Side-chain replacements in a minibinder against an ArsR family regulator

The starting design is a 91-residue minibinder that lays its helices against a largely helical face of an ArsR family transcriptional regulator from the Bacteroidota/Chlorobiota group. All structures and binding outcomes here are computed predictions, with no measurements behind them.

Target sequence: MIIITKTKRSSRNIDAAKLEKMAHILKSISHPLRLEVLELLEEKEPQSVAEIREQIEVEQSLLSHHLTKMKDKGVLDSFREGRNIYYRRAFPEISKIFDCMDKCDIF

Starting design: SMSKRRRAMFIALGLSLLLSAAAESGSSDEELARLLADTMMDVTSGDGLEDDESVEVIFRFMREMAKDNPRAREILRRMIPLYREARRRAS

The predicted pose of the binder on its target:
């Protein structure tokens, strides 16, 4: 269980801009296909579009649309190597949500 | 593929983390409740979690996560009617 600590650290007063960025990131990943991509990248990254398609049965243009949107929103980074485009998480703290889900037994 | 239940849990945890962060903010409870309600509107629409059952799972989880944080509880209390009104207007 991640502890929302009561310690008096310098980050106790979170400003409005940071909250809006957190909300923006959550909105940007909240789609079934995008969540599947994040789950795959948590297990292994970086991955090419072809590698992701092997694990998610989805049409390439639809997958590429979502990957591009996630990159544009700052959730993923991409780089080209040869003829392939590879994706990785730009913001790995998102995977802490997955870690908590695995340990949380509320449902 | 991710089940509907697993997606709802992911969203509930994300919203709970946002709520916990909001409880540490200097902004007003009303402003924070509006941010949370707006965020929930978007994320439930984007994931297809707008049905009453999914929404109740999300709110129940958020209540449990906020139970020992009085400010988070107050923000959540204000957020719920804002979300429900926004959902009614969108339907």

Binder helix 1 runs along a hydrophobic surface, with its Phe10 among target Ile29, Leu35, Ile94, Ile97, Phe98 and Met101. Helix 2 covers the target from Leu19 to His31, and its Asp38 and Asp42 form salt bridges with target Lys27. Helix 3 meets the target's C-terminal loop at Cys104, Ile106 and Phe107. Each design below makes one replacement in the parent, meaning the best design so far.

The first design has phenylalanine in place of Val57, and benchmarked against the starting design it ranks higher for predicted binding. On helix 3, valine only grazes target Phe107, whereas phenylalanine packs against it. The larger ring probably spans a gap that valine cannot. Phe57 is carried forward.

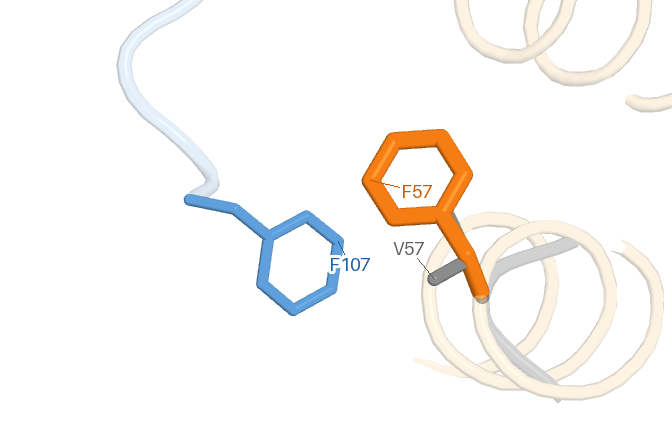
Phenylalanine (orange) in place of Val57 (gray), with target Phe107 in blue. Here and below, any dashes link polar atoms that lie close in one sampled model; a bond that most other predictions lack is treated as absent in the text.

Think of tyrosine in place of Met9 as a large downgrade to predicted binding. Both side chains reach from helix 1 to target Met101 and Cys104, but elsewhere binder Phe10 loses target Phe98, binder Leu13 loses target Met101, and binder Asp42 loses its salt bridge. The rigid, bulky ring may push the surrounding interface out of position. Met9 stays.

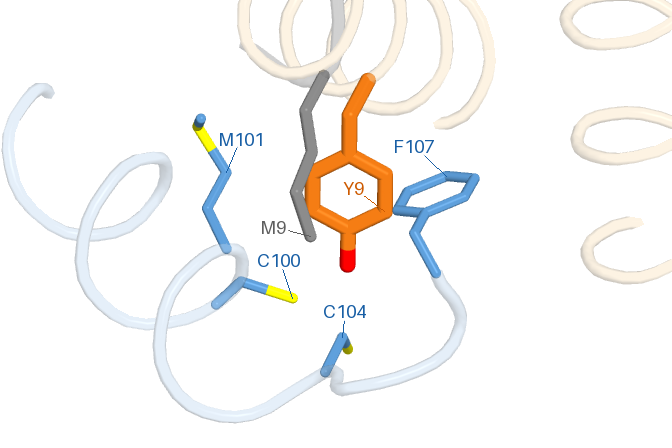
Tyrosine in place of Met9, with target Cys100, Met101, Cys104 and Phe107.

With phenylalanine in place of Leu15, the design is a weaker predicted binder than the parent. This helix 1 position still touches target Leu26, but binder Asp47 loses its packing with target Ser30 and its hydrogen bond to the target His31 backbone, and binder Met65 leaves target Ile106. The added bulk seems to disturb how the other helices sit, and leucine is retained.

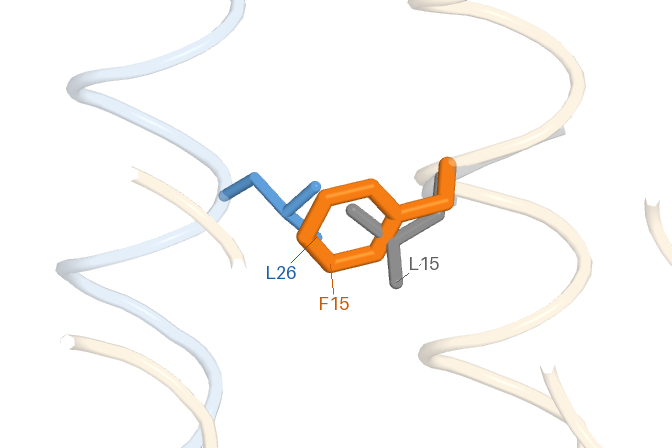
Phenylalanine in place of Leu15, beside target Leu26.

Proline in place of Asp38 ranks about level with the parent for predicted binding. The salt bridge from this helix 2 position to target Lys27 disappears, while binder Leu18 gains target Leu19 and binder Glu24 stops packing against target Ile14. That bridge appears dispensable, and proline's usual strain on a helix brings no evident net cost. The parent is unchanged.

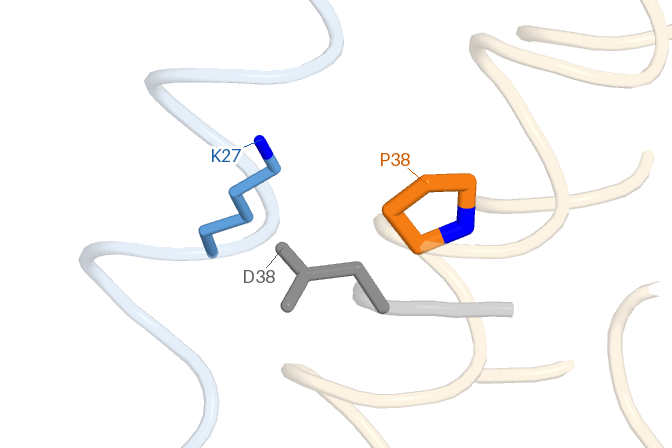
Proline in place of Asp38, with target Lys27.

Valine in place of Met9 counts as a neutral replacement for modelled binding. Valine gives up target Met101 and Cys104 for target Phe107, which binder Arg5 now also touches, and binder Glu64 and Met65 lose target Ile106. Taken with the tyrosine design, this suggests that position 9 accepts a smaller hydrophobic group more readily than a large ring. Methionine remains.

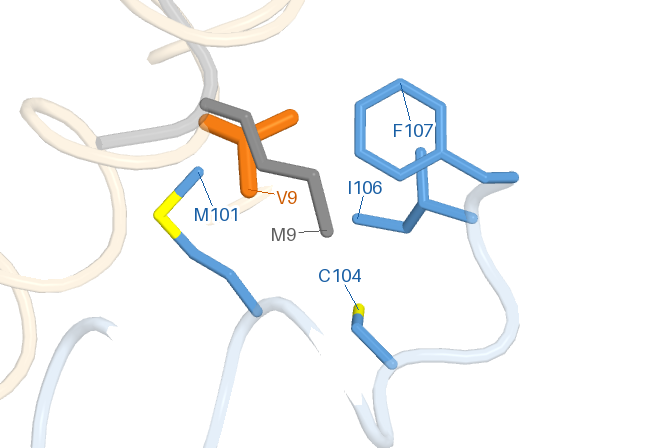
Valine in place of Met9, with target Met101, Cys104, Ile106 and Phe107.

The design with histidine in place of Met2, set against the parent, is predicted to bind more weakly. From the binder's N-terminal loop, methionine rests against target Leu35 and Glu39 and makes a backbone hydrogen bond to target Glu36. Histidine holds no lasting contact, probably because its shorter, polar ring fits that surface poorly. A new contact between binder Glu64 and target Phe107 does not make up the difference, so Met2 is kept.

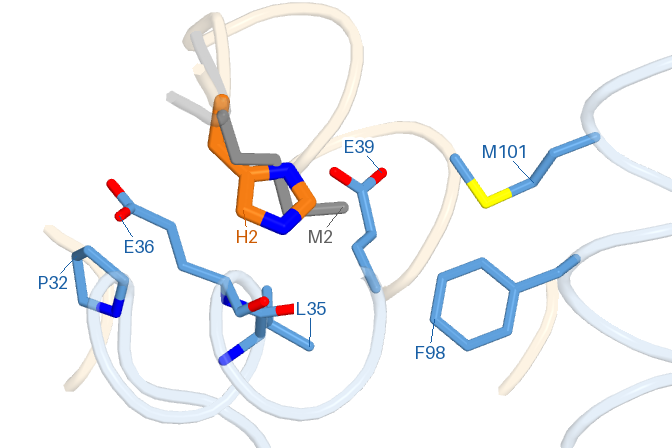
Histidine in place of Met2, with target residues including Leu35, Glu36 and Glu39.

Benchmarked against the parent, isoleucine in place of Thr39 ranks far lower for predicted binding. Threonine on helix 2 sits against target Ala23 and Lys27. With isoleucine the binder cannot be placed reliably on the target, so there are no new contacts to interpret. Crowding or loss of the hydroxyl could be responsible, and the replacement is dropped.

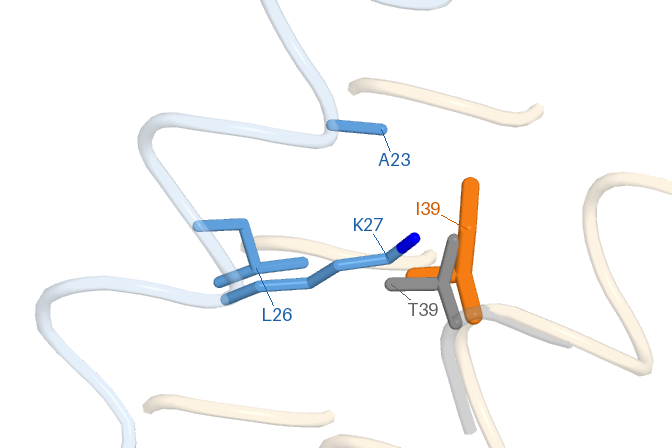
Isoleucine in place of Thr39, with target Ala23, Leu26 and Lys27.

Think of valine in place of Phe10 as a downgrade to computed binding. Valine keeps target Ile97, Phe98 and Met101 but no longer reaches target Ile29 or Leu35. A short, branched side chain likely leaves part of this hydrophobic pocket empty. Phe10 stays.

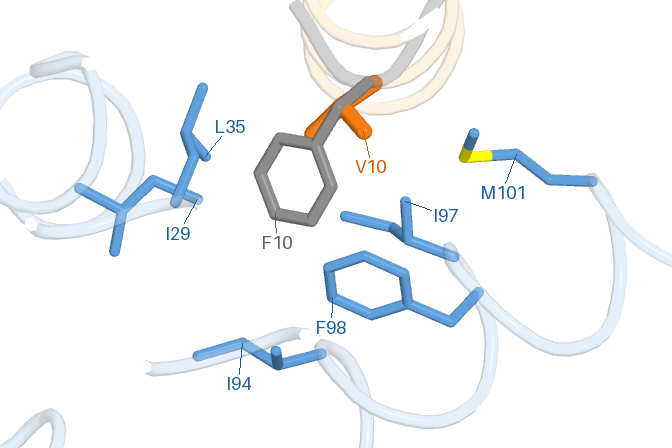
Valine in place of Phe10, among target Ile29, Leu35, Ile94, Ile97, Phe98 and Met101.

Methionine in place of Leu17 gives a predicted binder roughly equivalent to the parent. This helix 1 position keeps target Ile97 and adds target Lys96, while binder Phe61 loses target Phe107 and binder Glu64 loses target Ile106. The local gain and the helix 3 losses may cancel. The parent keeps leucine.

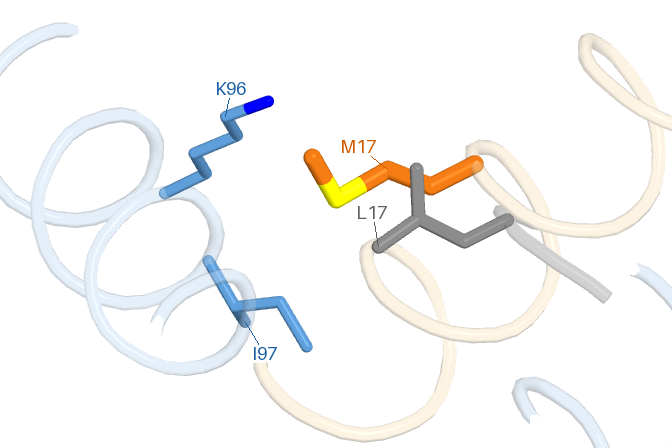
Methionine in place of Leu17, with target Lys96 and Ile97.

Glutamine in place of Asp42 ranks below the parent for predicted binding. Glutamine still lies against target Lys27 but, being uncharged, cannot form the salt bridge, and its helix 2 neighbour Thr39 also loses contact with that lysine. Charge appears to matter more here than at binder position 38. Asp42 is retained.

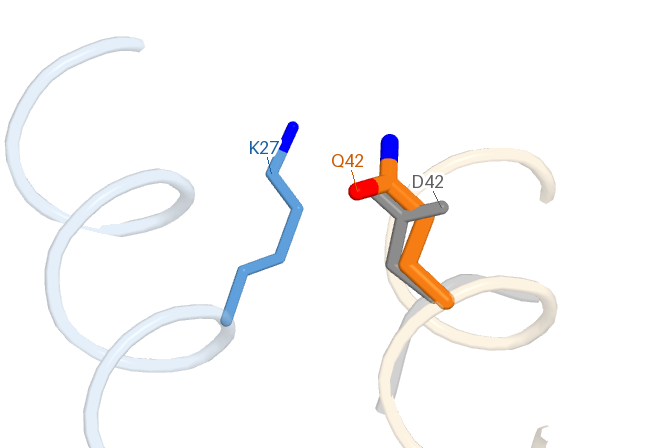
Glutamine in place of Asp42, beside target Lys27.

Glutamine in place of Glu24 is best read as neutral for predicted binding. At the end of helix 1, glutamate packs against target Ile14 and shares a backbone-to-backbone hydrogen bond with it, whereas glutamine has no persistent partner on the target. This edge of the interface probably contributes little. The parent stands.

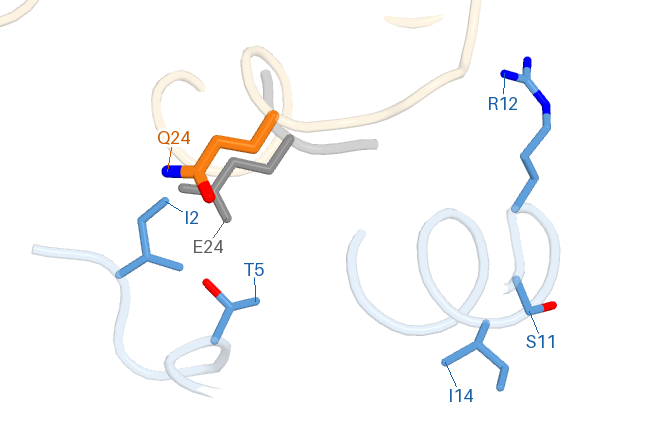
Glutamine in place of Glu24, with target residues including Ser11, Arg12 and Ile14.

The design with alanine in place of Leu13, set against the parent, is a stronger predicted binder. Leucine on helix 1 touches target Ile97, Cys100 and Met101, and alanine touches only Cys100. Around it, binder Leu17, Phe61 and Glu64 gain target Lys96, Cys100 and Phe107 respectively, although binder Phe61 and Met65 leave target Ile106 and binder Met2 loses its backbone hydrogen bond. The smaller side chain may let its neighbours settle into a better fit. Ala13 joins Phe57 in the parent.

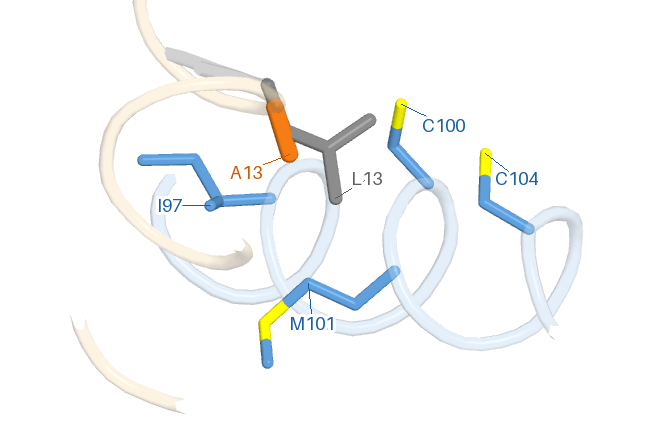
Alanine in place of Leu13, with target Ile97, Cys100, Met101 and Cys104.

Benchmarked against this new parent, methionine in place of Glu64 ranks about equally for modelled binding. The helix 3 side chain keeps target Phe107 and adds target Cys104, and binder Met65 gains target Cys100. The contacts do not explain why the extra packing brings no clear benefit. Glu64 stays.

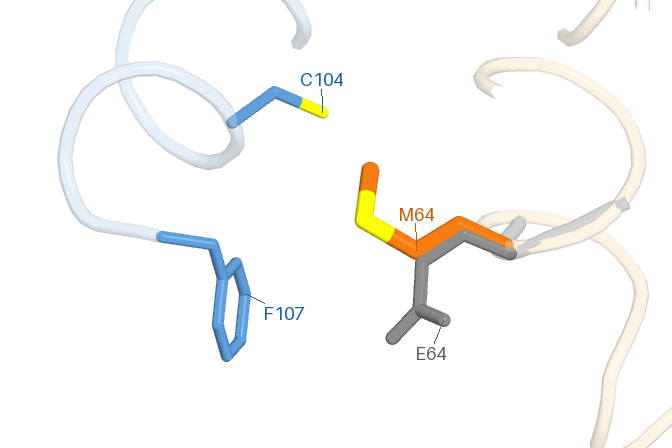
Methionine in place of Glu64, with target Cys104 and Phe107.

Think of methionine in place of Asp38 as a neutral replacement for predicted binding. The salt bridge to target Lys27 is lost and methionine finds no stable contact, though binder Met65 gains target Cys100. As with proline, position 38 seems to matter little, perhaps because binder Asp42 also pairs with the lysine. The replacement is not carried forward.

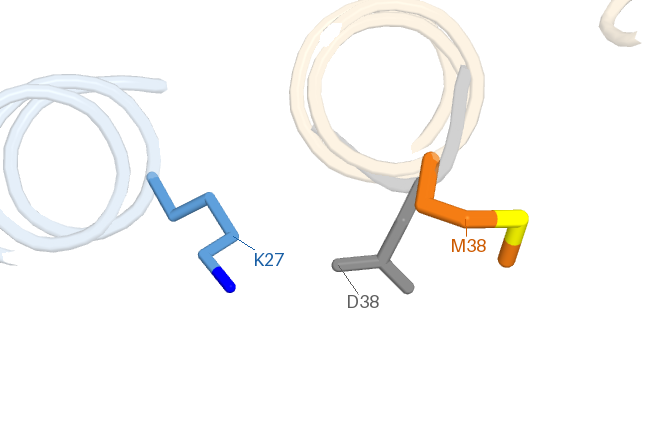
Methionine in place of Asp38, with target Lys27.

With alanine in place of Asp47, the design is expected to bind more strongly than the parent. Aspartate on helix 2 touches target Ser30 and His31 and hydrogen bonds to the His31 backbone. Alanine rests against Ser30 and forms a backbone-to-backbone hydrogen bond with it. A small, uncharged group may allow the main chains to approach while avoiding the cost of stripping water from a carboxylate. Ala47 is carried forward with Ala13 and Phe57.

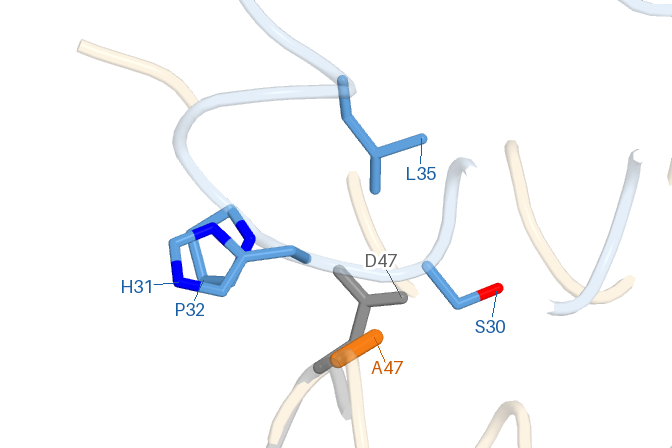
Alanine in place of Asp47, with target Ser30, His31, Pro32 and Leu35.

Methionine in place of Phe10 ranks about level with the parent for computed binding. It keeps target Leu35, Phe98 and Met101 and gives up target Ile29, Leu38 and Ile97, while binder Ile11, Ala13 and Leu18 gain target Leu35, Ile97 and Leu19 respectively. Unlike valine, methionine seems long enough to serve this pocket, with other residues taking up the slack. The parent keeps phenylalanine.

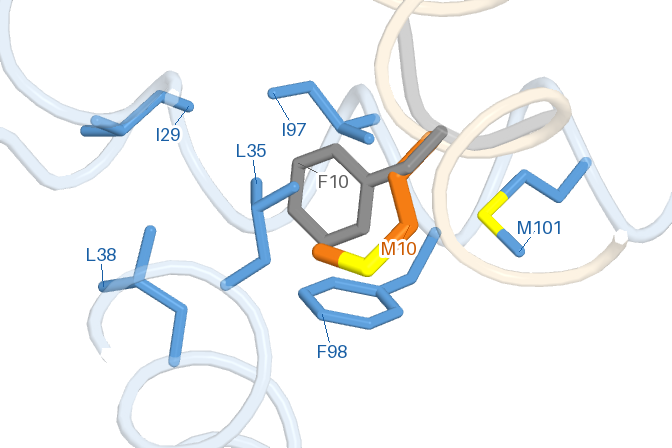
Methionine in place of Phe10, among target Ile29, Leu35, Leu38, Ile97, Phe98 and Met101.

Valine in place of Gly14 amounts to a downgrade in predicted binding. Glycine on helix 1 scarcely meets target Leu26 and Ile97, and valine packs against both. However, binder Arg6, Phe10 and Leu15 lose their packing with target Glu39, Ile29 and Leu26 respectively. The added side chain probably acts as a wedge under the helix, and Gly14 stays.

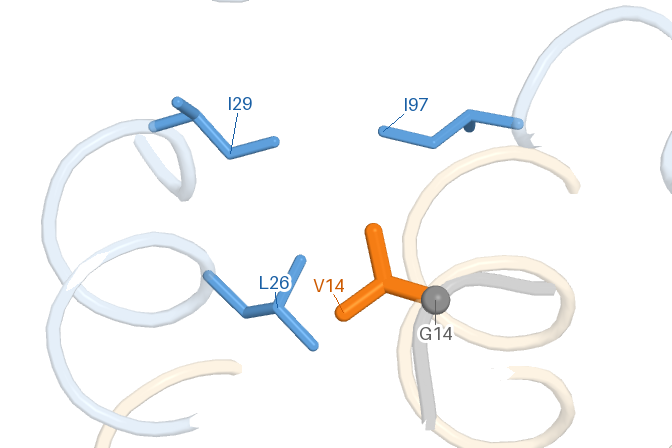
Valine in place of Gly14, with target Leu26, Ile29 and Ile97.

The design with methionine in place of binder Leu35, set against the parent, is predicted to bind about as well. Leucine on helix 2 lies against target Leu19, while methionine only brushes target Ala23. The leucine contact therefore appears to carry little weight. The parent is unchanged.

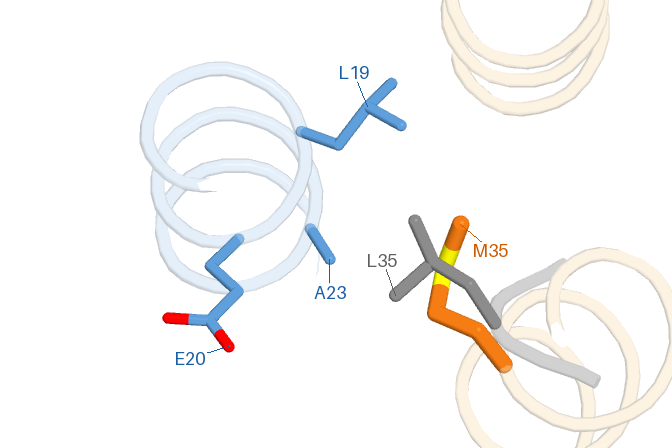
Methionine in place of binder Leu35, with target Leu19, Glu20 and Ala23.

Benchmarked against the parent, alanine in place of Gly46 ranks about equally for predicted binding. Glycine on helix 2 makes only glancing contact with target Ser30, His31 and Pro32. The new methyl group packs against Ser30, but binder Ala47 loses its backbone hydrogen bond to that residue, which may make for an even trade. Gly46 is kept.

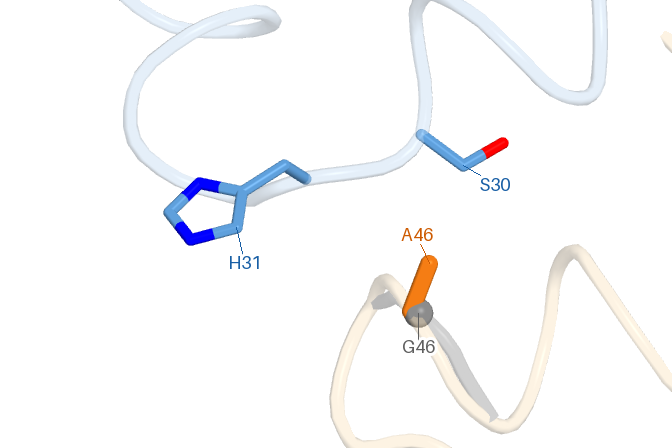
Alanine in place of Gly46, with target Ser30 and His31.

The best design overall has alanine in place of Leu13, alanine in place of Asp47 and phenylalanine in place of Val57. It ranks far above the starting design for predicted binding, and its interface is modelled with confidence.

Final design: SMSKRRRAMFIAAGLSLLLSAAAESGSSDEELARLLADTMMDVTSGAGLEDDESVEFIFRFMREMAKDNPRAREILRRMIPLYREARRRAS

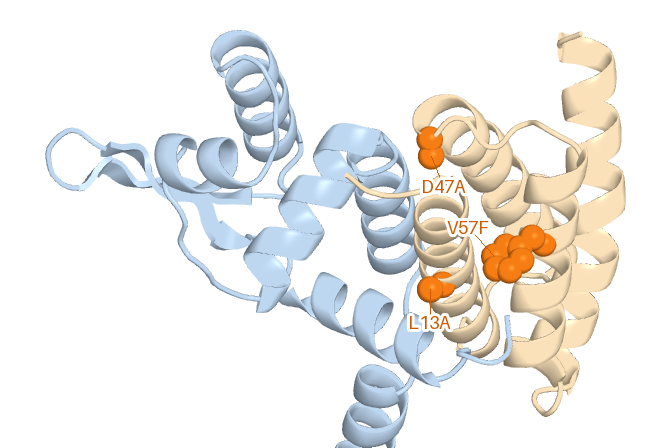
The final complex, with the target in pale blue, the binder in pale orange and the side chains that differ from the start as orange spheres.

For this target, the predictions favor a closely seated helix 1 with a large or long hydrophobic side chain at binder position 10, where phenylalanine or methionine reaches target Leu35, Phe98 and Met101. Nearby they favor small residues, alanine at 13 and glycine at 14, along with leucine at 15 against target Leu26 and methionine or valine at 9. Methionine at binder position 2 extends the interface toward target Glu39. On helix 2 they favor threonine at 39, a negative charge at 42 to pair with target Lys27, and alanine at 47 against target Ser30. On helix 3, phenylalanine at 57 supplies the reach to target Phe107.

The predictions disfavor aromatic bulk at binder positions 9 and 15, valine at 10 or 14, isoleucine at 39, histidine at 2 and glutamine at 42. Binder positions 17, 24, 35, 38, 46 and 64 tolerate the replacements tried without clear gain. An added contact alone does not ensure better predicted binding, so each side chain is best judged by how the whole interface sits around it.